# A nanobody against dynein light chain roadblock

Target, dynein light chain roadblock (Euteleostomi): MRDLPDNKAEVEETLKRIQSHKGVIGTMVVNAEGIPIRTTLDNSTTVQYAGLLHQLTMKARSTVRDIDPQNDLTFLRIRSKKHEIMVAPDKEYLLIVIQNPCE

Starting nanobody: QVQLQESGGGLVQAGGSLRLSCAASGSIDNLVTFGWYRQAPGKQRELVAHSKRSGFIKYADSVKGRFTISRDNAKNTVYLQMNSLKPEDTAVYYCNAEVGAGSKIQDLYWGQGTQVTVSS

Predicted starting complex, target first:
Amino acid sequence: MRDLPDNKAEVEETLKRIQSHKGVIGTMVVNAEGIPIRTTLDNSTTVQYAGLLHQLTMKARSTVRDIDPQNDLTFLRIRSKKHEIMVAPDKEYLLIVIQNPCE
Amino acid sequence: QVQLQESGGGLVQAGGSLRLSCAASGSIDNLVTFGWYRQAPGKQRELVAHSKRSGFIKYADSVKGRFTISRDNAKNTVYLQMNSLKPEDTAVYYCNAEVGAGSKIQDLYWGQGTQVTVSS
């Protein structure tokens, strides 16, 4: 269950498109256990971000479901002084994008 | 694909030593980084040491001077010599390989982990 997705070429093309956008610093794919399996960032940064963002996303998902059991998290956006972080759950994976904040 | 198999974990008294091994097999021609991470219960996985293909080696501050990463190219194996072990070093230790996948994308592979327990 920790292998890359069956549609590896499709995921690879999606990451290429995202990484080419102005302001994108990096991207990563994280499995259901919070372990990064693909990245454009250095490994140490990737592992740190993956673990933290996975935990935060699980709490956000729990919160959405506790408010309305018929609902589910589809997107999480975190803007800070230096970065904007976007987390998109996709099946059992998280796609995470780190980018510069908008102007 | 890349398979990683760790070994060498166990129970040891504080001040003792252990040597971890990680054997890599599969599509390893583009292996950029070989390294060790650890994860204690309830904590995030953290870098212990890594060795880049360029020859750069990095250690976590908490292990500098006590741990040494090394390679045996003939066996495609990386080692972590852990000396002067402390109870704070207790964790599951994971081997990690970073393999280039084109267009600045890296695939990350992880071993199943080996338990290191340091008793007082």

The site centred on a target strand (Ile37 to Thr39), its flanking loops, and a helix carrying Asn43, Ser44, Thr46 and Val47. Another helix, with Lys8, Glu12 and Lys16, lay nearby. The starting nanobody's CDR3 ran along the strand, while its framework met the Asn43 helix.

All structures and binding effects here were computed, not observed. Numbering is sequential along each chain and follows no antibody scheme. A script chose the mutations, always made in the nanobody and on the running best.

## CDR3 along the target strand

In our computational screen, step 1, Gln106 to Tyr in CDR3, was predicted to strengthen binding. Both residues made the same backbone hydrogen bond with target Thr39, so the contacts did not explain the gain. Tyrosine may have steadied the loop's extended shape, and it was carried forward.

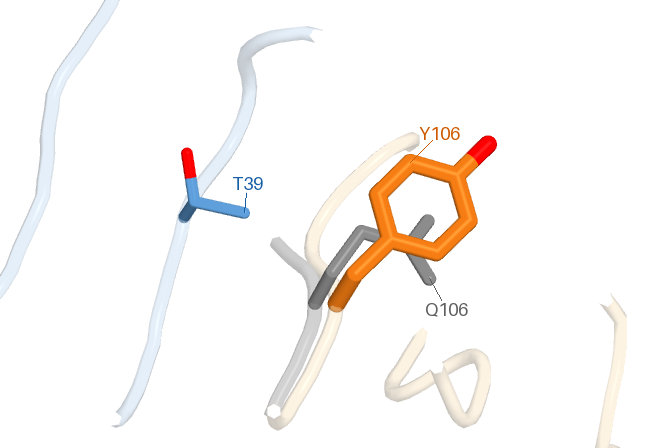
Gln106 to Tyr beside target Thr39, with the old side chain gray, the new one orange and target residues blue. The close-ups each come from a single predicted structure, whose polar contacts are dashed; the text counts only contacts that most of the models share.

Step 2 combined Asn96 to Asp, Ile105 to Gly, Asp107 to Leu and Leu108 to Ile, all in CDR3. The variant was expected to bind more weakly than the running best and was dropped. Asp96 kept the hydrogen bond to target Asn43, and Ile108 still lay along the strand. Target Arg38, however, lost Ile105's packing and traded its salt bridge for a leucine contact. Those losses may have outweighed a new hydrogen bond from binder Glu98 to Asn43.

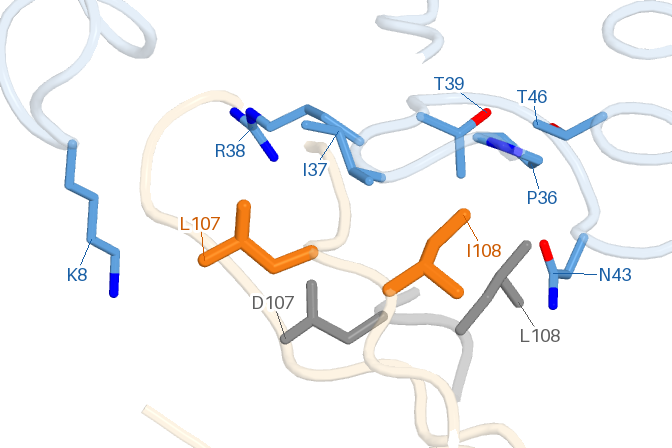
Leu108 to Ile and Asp107 to Leu, with target Lys8, Pro36 to Thr39 and Asn43.

Step 3, Val99 to Glu in CDR3, left the modelled hold on the target looser. Valine had no lasting target contact, whereas glutamate formed a salt bridge with target Lys8. An exposed ion pair often gains little in water, and this one perhaps failed to repay a disturbance to the loop. Val99 stayed.

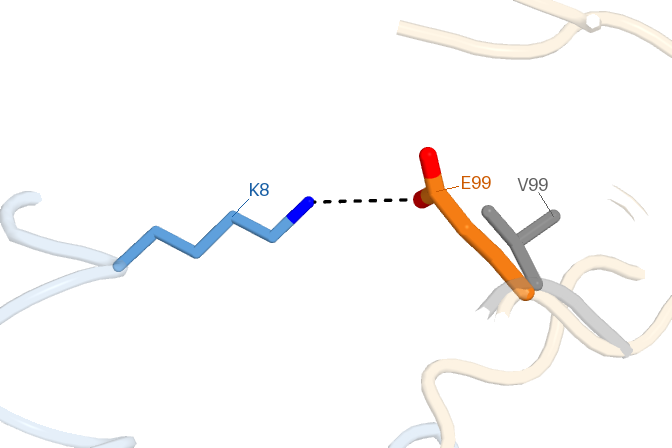
Val99 to Glu near target Lys8, with the old binder laid onto the new pose.

Step 4 changed CDR3 Glu98 to Thr, Lys104 to Leu, Asp107 to Trp and Leu108 to Phe. Per the model, the set probably lowered affinity sharply, and it was discarded. No reliable binding arrangement emerged. Glu98 and Lys104 had only grazed the target, so the likelier causes were removing the charge partner of target Arg38 and crowding the strand with aromatic rings.

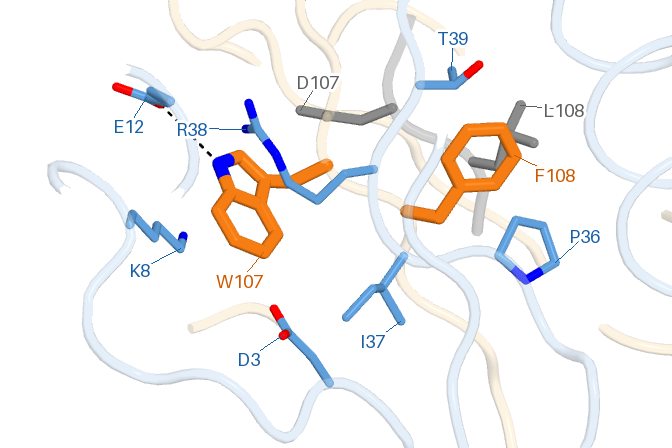
Leu108 to Phe and Asp107 to Trp, with target Lys8, Glu12 and Pro36 to Thr39.

Step 5, changing CDR3 Lys104 to Leu, Tyr106 to His, Asp107 to Gly and Leu108 to Arg, was predicted to weaken binding greatly and was set aside. Again the complex could not be placed with confidence. Glycine could not pair with target Arg38, and arginine put a charge where leucine had rested on target Pro36, Ile37 and Thr39. Either might have destabilized the interface.

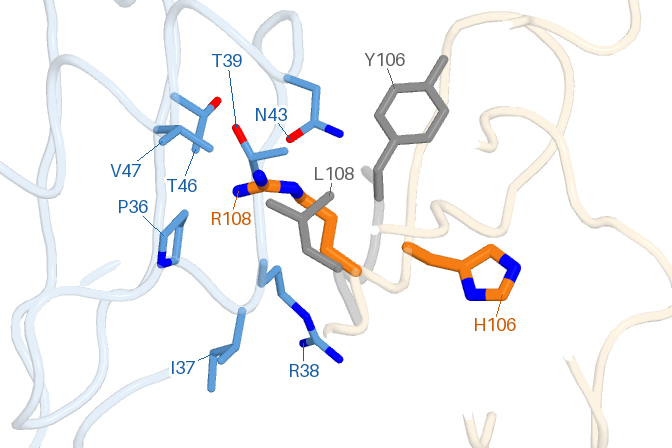
Leu108 to Arg and Tyr106 to His, laid onto the earlier pose beside target Pro36 to Thr39 and Asn43.

In step 6, the Leu108 to Phe variant was expected to bind far more weakly than the running best. Phenylalanine kept leucine's packing and its backbone hydrogen bond with target Ile37, and also reached target Asn43 and Thr46. Touching more of the target evidently did not mean fitting it better, perhaps because the rigid ring could not adapt to the space. Leucine stayed.

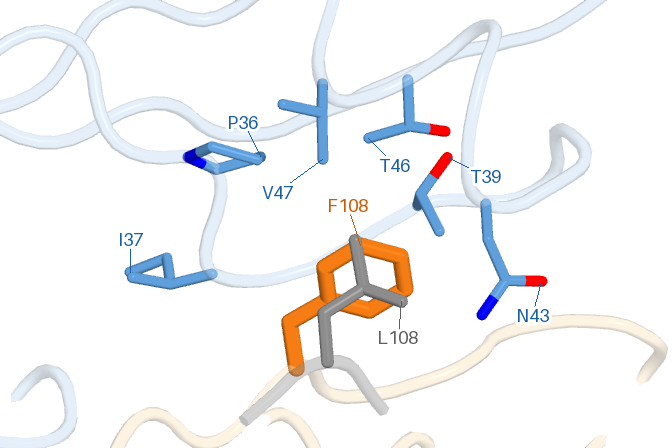
Leu108 to Phe among target Pro36, Ile37, Thr39, Asn43 and Thr46.

Step 7, Ile105 to Arg in CDR3, loosened the predicted hold and was not kept. Isoleucine had packed against target Arg38. Arginine instead formed a salt bridge with target Glu12 and lay against Gln19 and the like-charged Lys16, while framework Tyr37 lost its packing on target Asn43. Repulsion and lost packing plausibly outweighed the new ion pair.

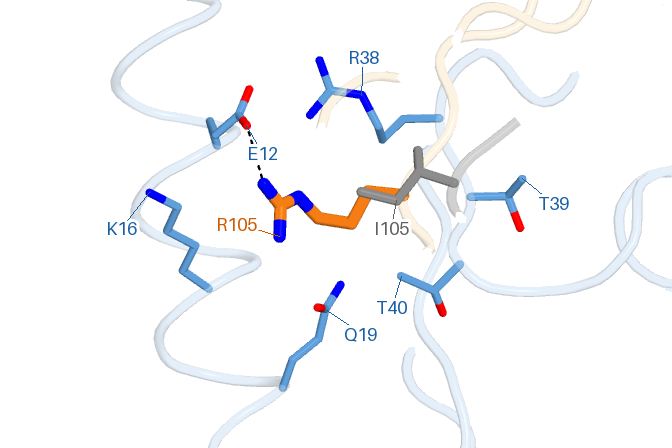
Ile105 to Arg, with target Glu12, Lys16, Gln19 and Arg38.

Step 8 changed CDR3 Lys104 to Asn, Ile105 to Asp, Tyr106 to Gln and Leu108 to Met. Per the model, affinity probably fell steeply, and the set was dropped. With no dependable pose, new contacts could not be read. The set replaced a hydrophobic neighbour of target Arg38 with a charge and undid step 1, but no single mutation could be blamed.

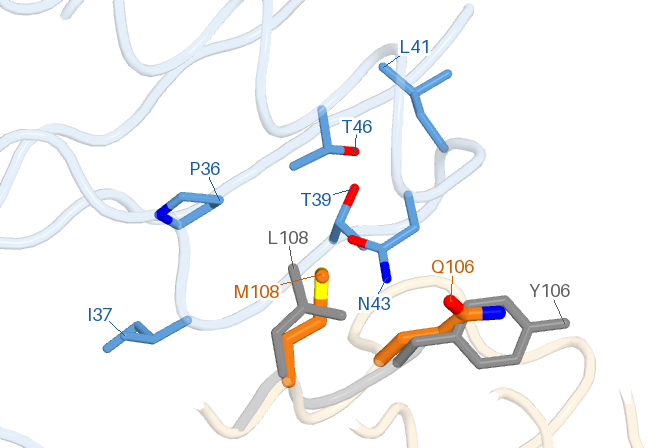
Leu108 to Met and Tyr106 to Gln, laid onto the earlier pose beside target Pro36, Ile37, Thr39 and Asn43.

## The CDR loops around target Arg38 and Ser44

Step 9 paired Lys58 to Arg in CDR2 with Ala101 to Ile, Lys104 to Gly and Leu108 to Met in CDR3. In our computational screen, the set was predicted to strengthen binding, and all four mutations were carried forward.

Arg58 hydrogen-bonded to target Ser44, which lysine had only brushed. Ile101 packed against target Arg38, where alanine had made no stable contact. Gly104, like lysine, hardly met the target. Met108 kept leucine's contacts and extended to target Asn43 and Thr46, as phenylalanine had, but with a flexible chain that may have fitted more easily. The step did not separate their contributions.

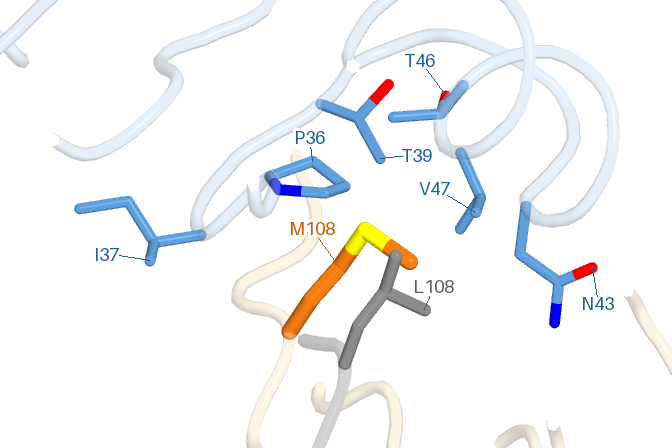
Leu108 to Met among target Pro36, Ile37, Thr39, Asn43 and Thr46.

In step 10, the Arg58 to Asn variant was expected to bind on par with the running best. The shorter CDR2 side chain lost the hydrogen bond to target Ser44, suggesting that this bond contributed little. Arg58 was retained.

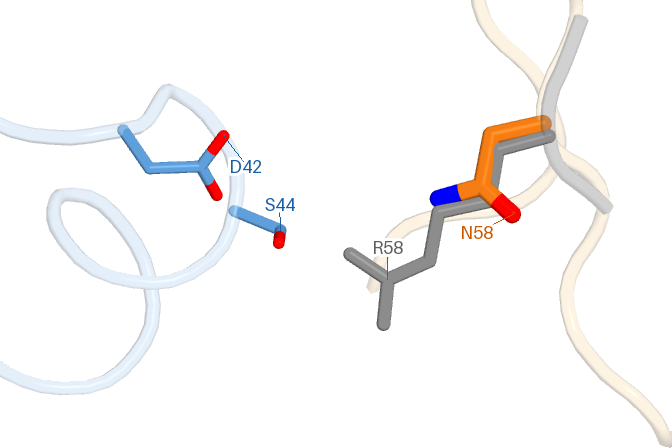
Arg58 to Asn near target Asp42 and Ser44.

Step 11 combined Thr33 to Asn in CDR1 with Ile101 to Val, Ser103 to Leu and Ile105 to Leu in CDR3. It left the modelled hold much looser and was discarded. Val101 lost touch with target Arg38, but Leu105 kept that contact and added Thr39 and Thr40, and Leu103 newly reached target Lys16. Neither residue at position 33 engaged the target steadily. These contacts did not account for so large a loss.

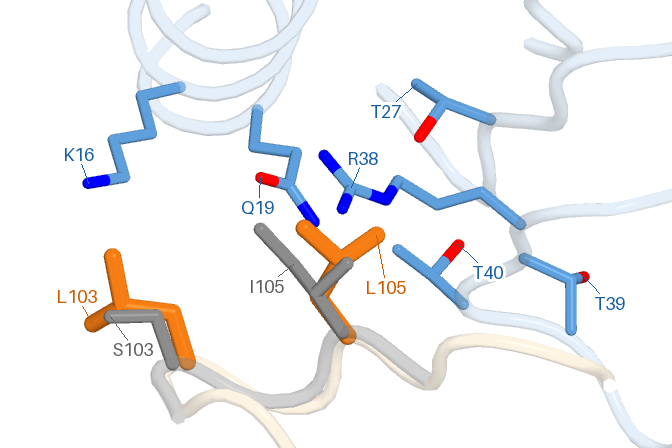
Ile105 to Leu and Ser103 to Leu, with target Lys16 and Arg38 to Thr40.

Per the model, step 12, Tyr106 to Asp, probably lowered affinity drastically, and tyrosine stayed. The variant had no trustworthy pose. Tyrosine and glutamine had both supported backbone pairing with target Thr39. Aspartate is short, charged and poorly suited to strands, so it may have disrupted that pairing.

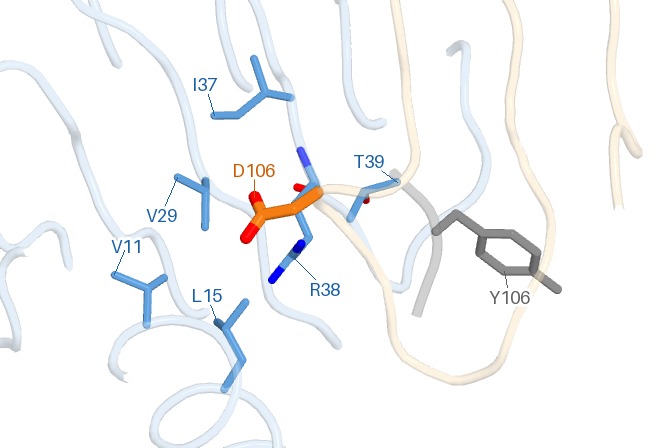
Tyr106 to Asp, laid onto the earlier pose near target Val11, Leu15, Val29 and Ile37 to Thr39.

Step 13, Met108 to Val, was predicted to weaken binding greatly and was not kept. Valine preserved the backbone bond with target Ile37 and lay against the strand, but no longer reached target Pro36, Asn43 or Thr46. It presumably left the space underfilled. New contacts from binder Tyr37 to target Ser44 and binder Asp107 to target Lys8 did not compensate.

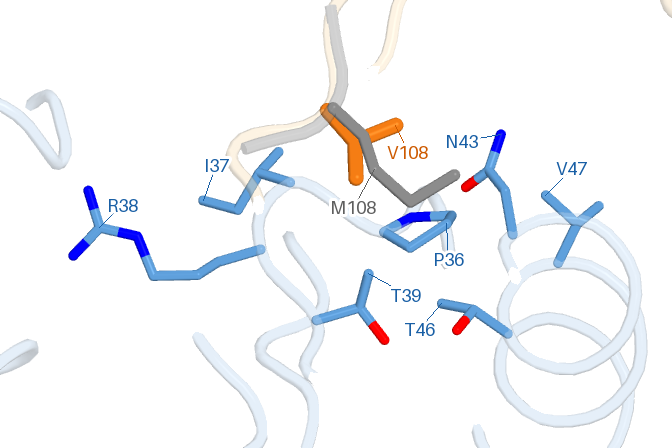
Met108 to Val, with target Pro36 to Thr39, Asn43 and Thr46.

In step 14, the Ile101 to Val variant was expected to match the running best in binding. The smaller CDR3 residue left target Arg38 and only skimmed target Glu12. That packing therefore seemed dispensable, and its loss alone was unlikely to explain step 11. Ile101 remained.

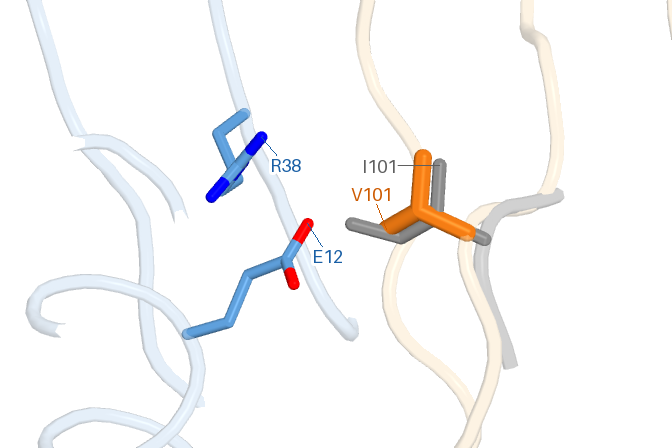
Ile101 to Val near target Glu12 and Arg38.

## Around target Asn43 and the neighbouring strand

Step 15, His50 to Gln in CDR2, made the predicted hold looser. Histidine had scarcely touched target Asn43, whereas glutamine hydrogen-bonded to it. The added bond did not explain the loss, though the ring may have supported neighbouring binder residues. His50 stayed.

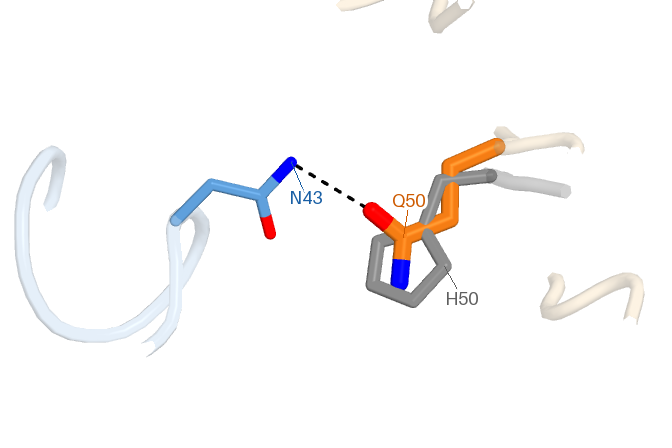
His50 to Gln beside target Asn43.

Per the model, step 16, Tyr106 to Gln, probably lowered affinity. The backbone bond with target Thr39 persisted, and binder Ile101 gained packing on target Glu12. As in step 1, the preference seemed to come from the side chain, although the contacts did not show how. Tyr106 was kept.

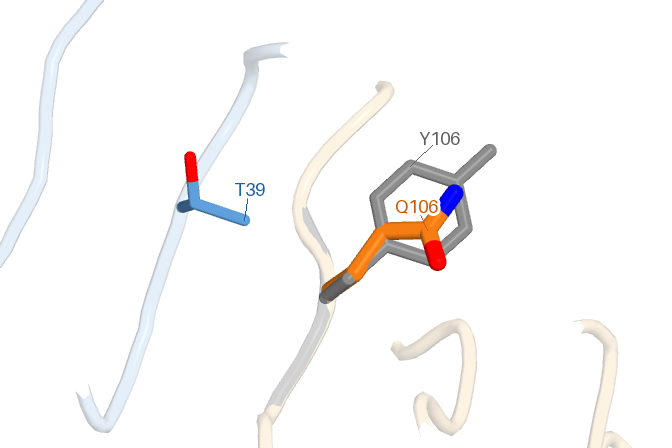
Tyr106 to Gln beside target Thr39.

Step 17 joined Arg58 to Leu in CDR2 with Glu98 to Tyr, Ile105 to Phe and Asp107 to Leu in CDR3. Our computational screen predicted weaker binding, and the set was dropped. Leu58 lost target Ser44. Tyr98 kept glutamate's packing on target Asn43, added Asp42 and bonded to the Leu41 backbone. Phe105 left target Arg38 for Leu15, Lys16, Gln19 and Thr40, while Leu107 replaced the salt bridge with packing. As in step 2, the changes around Arg38 were a plausible cause.

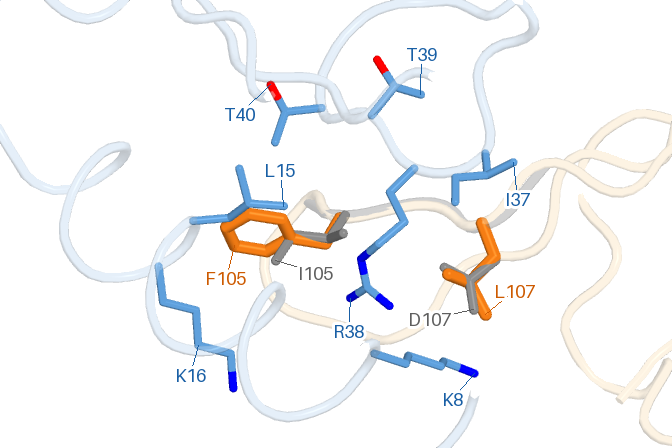
Ile105 to Phe and Asp107 to Leu, with target Leu15, Lys16, Arg38 and Thr40.

In step 18, the Thr33 to Asn variant was expected to bind more weakly than the running best. Neither CDR1 residue held a steady target contact, and binder Ile101 and Asp107 even gained contacts with target Glu12 and Lys8, respectively. The effect was presumably indirect and may have contributed to step 11. Thr33 stayed.

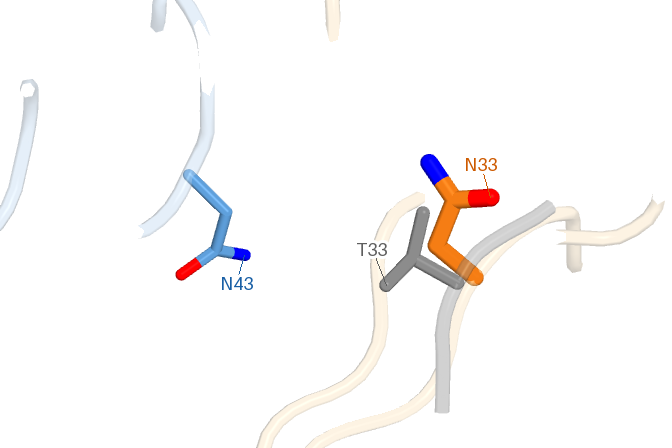
Thr33 to Asn, with target Asn43.

Step 19, Arg58 to Pro in CDR2, left the modelled hold about as it was. Proline lost the hydrogen bond to target Ser44, and framework Tyr37 and Leu47 also lost their contacts with that serine. This again suggested that Ser44 mattered little. Arg58 remained.

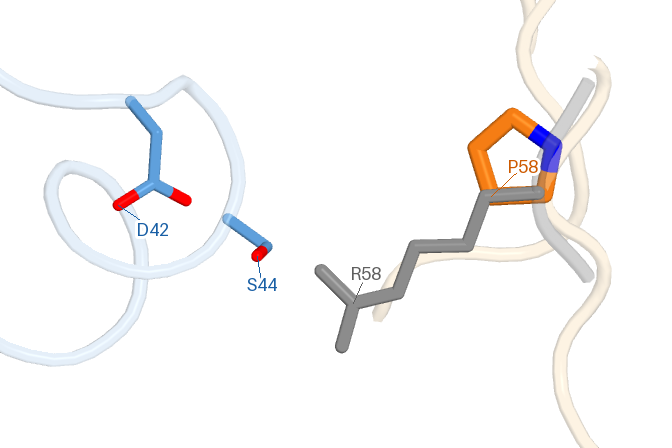
Arg58 to Pro near target Asp42 and Ser44.

## The whole interface

The overall best was the step 9 design, carrying Lys58 to Arg, Ala101 to Ile, Lys104 to Gly, Gln106 to Tyr and Leu108 to Met. It was predicted to bind far better than the start, with a confidently modelled interface.

Final nanobody: QVQLQESGGGLVQAGGSLRLSCAASGSIDNLVTFGWYRQAPGKQRELVAHSKRSGFIRYADSVKGRFTISRDNAKNTVYLQMNSLKPEDTAVYYCNAEVGIGSGIYDMYWGQGTQVTVSS

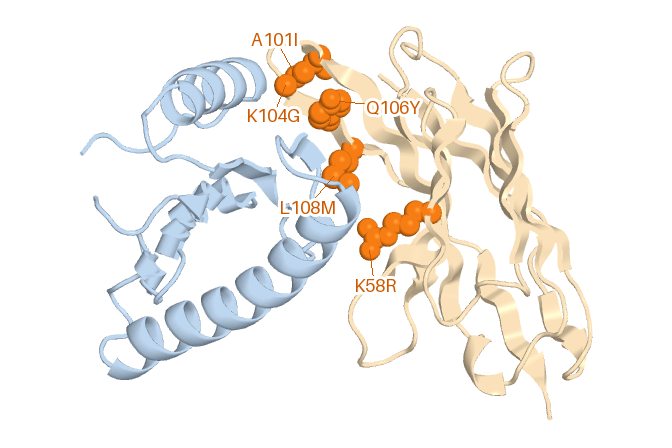
The final complex, with the target pale blue, the binder pale orange and side chains that differ from the start as orange spheres.

The predictions favored a CDR3 paired backbone to backbone with target Ile37 and Thr39. Binder position 108 suited a fairly long, flexible hydrophobic residue, Met or Leu, and position 106 preferred Tyr. Ile105 and Asp107 gave target Arg38 hydrophobic packing and an opposite charge, although Asp107 was never changed alone. Framework Tyr37, Gln44, Arg45 and Trp110 completed the interface, covering target Ile35, Pro36, Val47 and Gln55, but were not varied.

The predictions also favored keeping binder Thr33, His50 and Val99, while positions 58 and 101 tolerated the single substitutions tried. They argued against Phe or Val at 108, Asp at 106 and Arg at 105, and against sacrificing fit along the strand for salt bridges to target Lys8 or Glu12.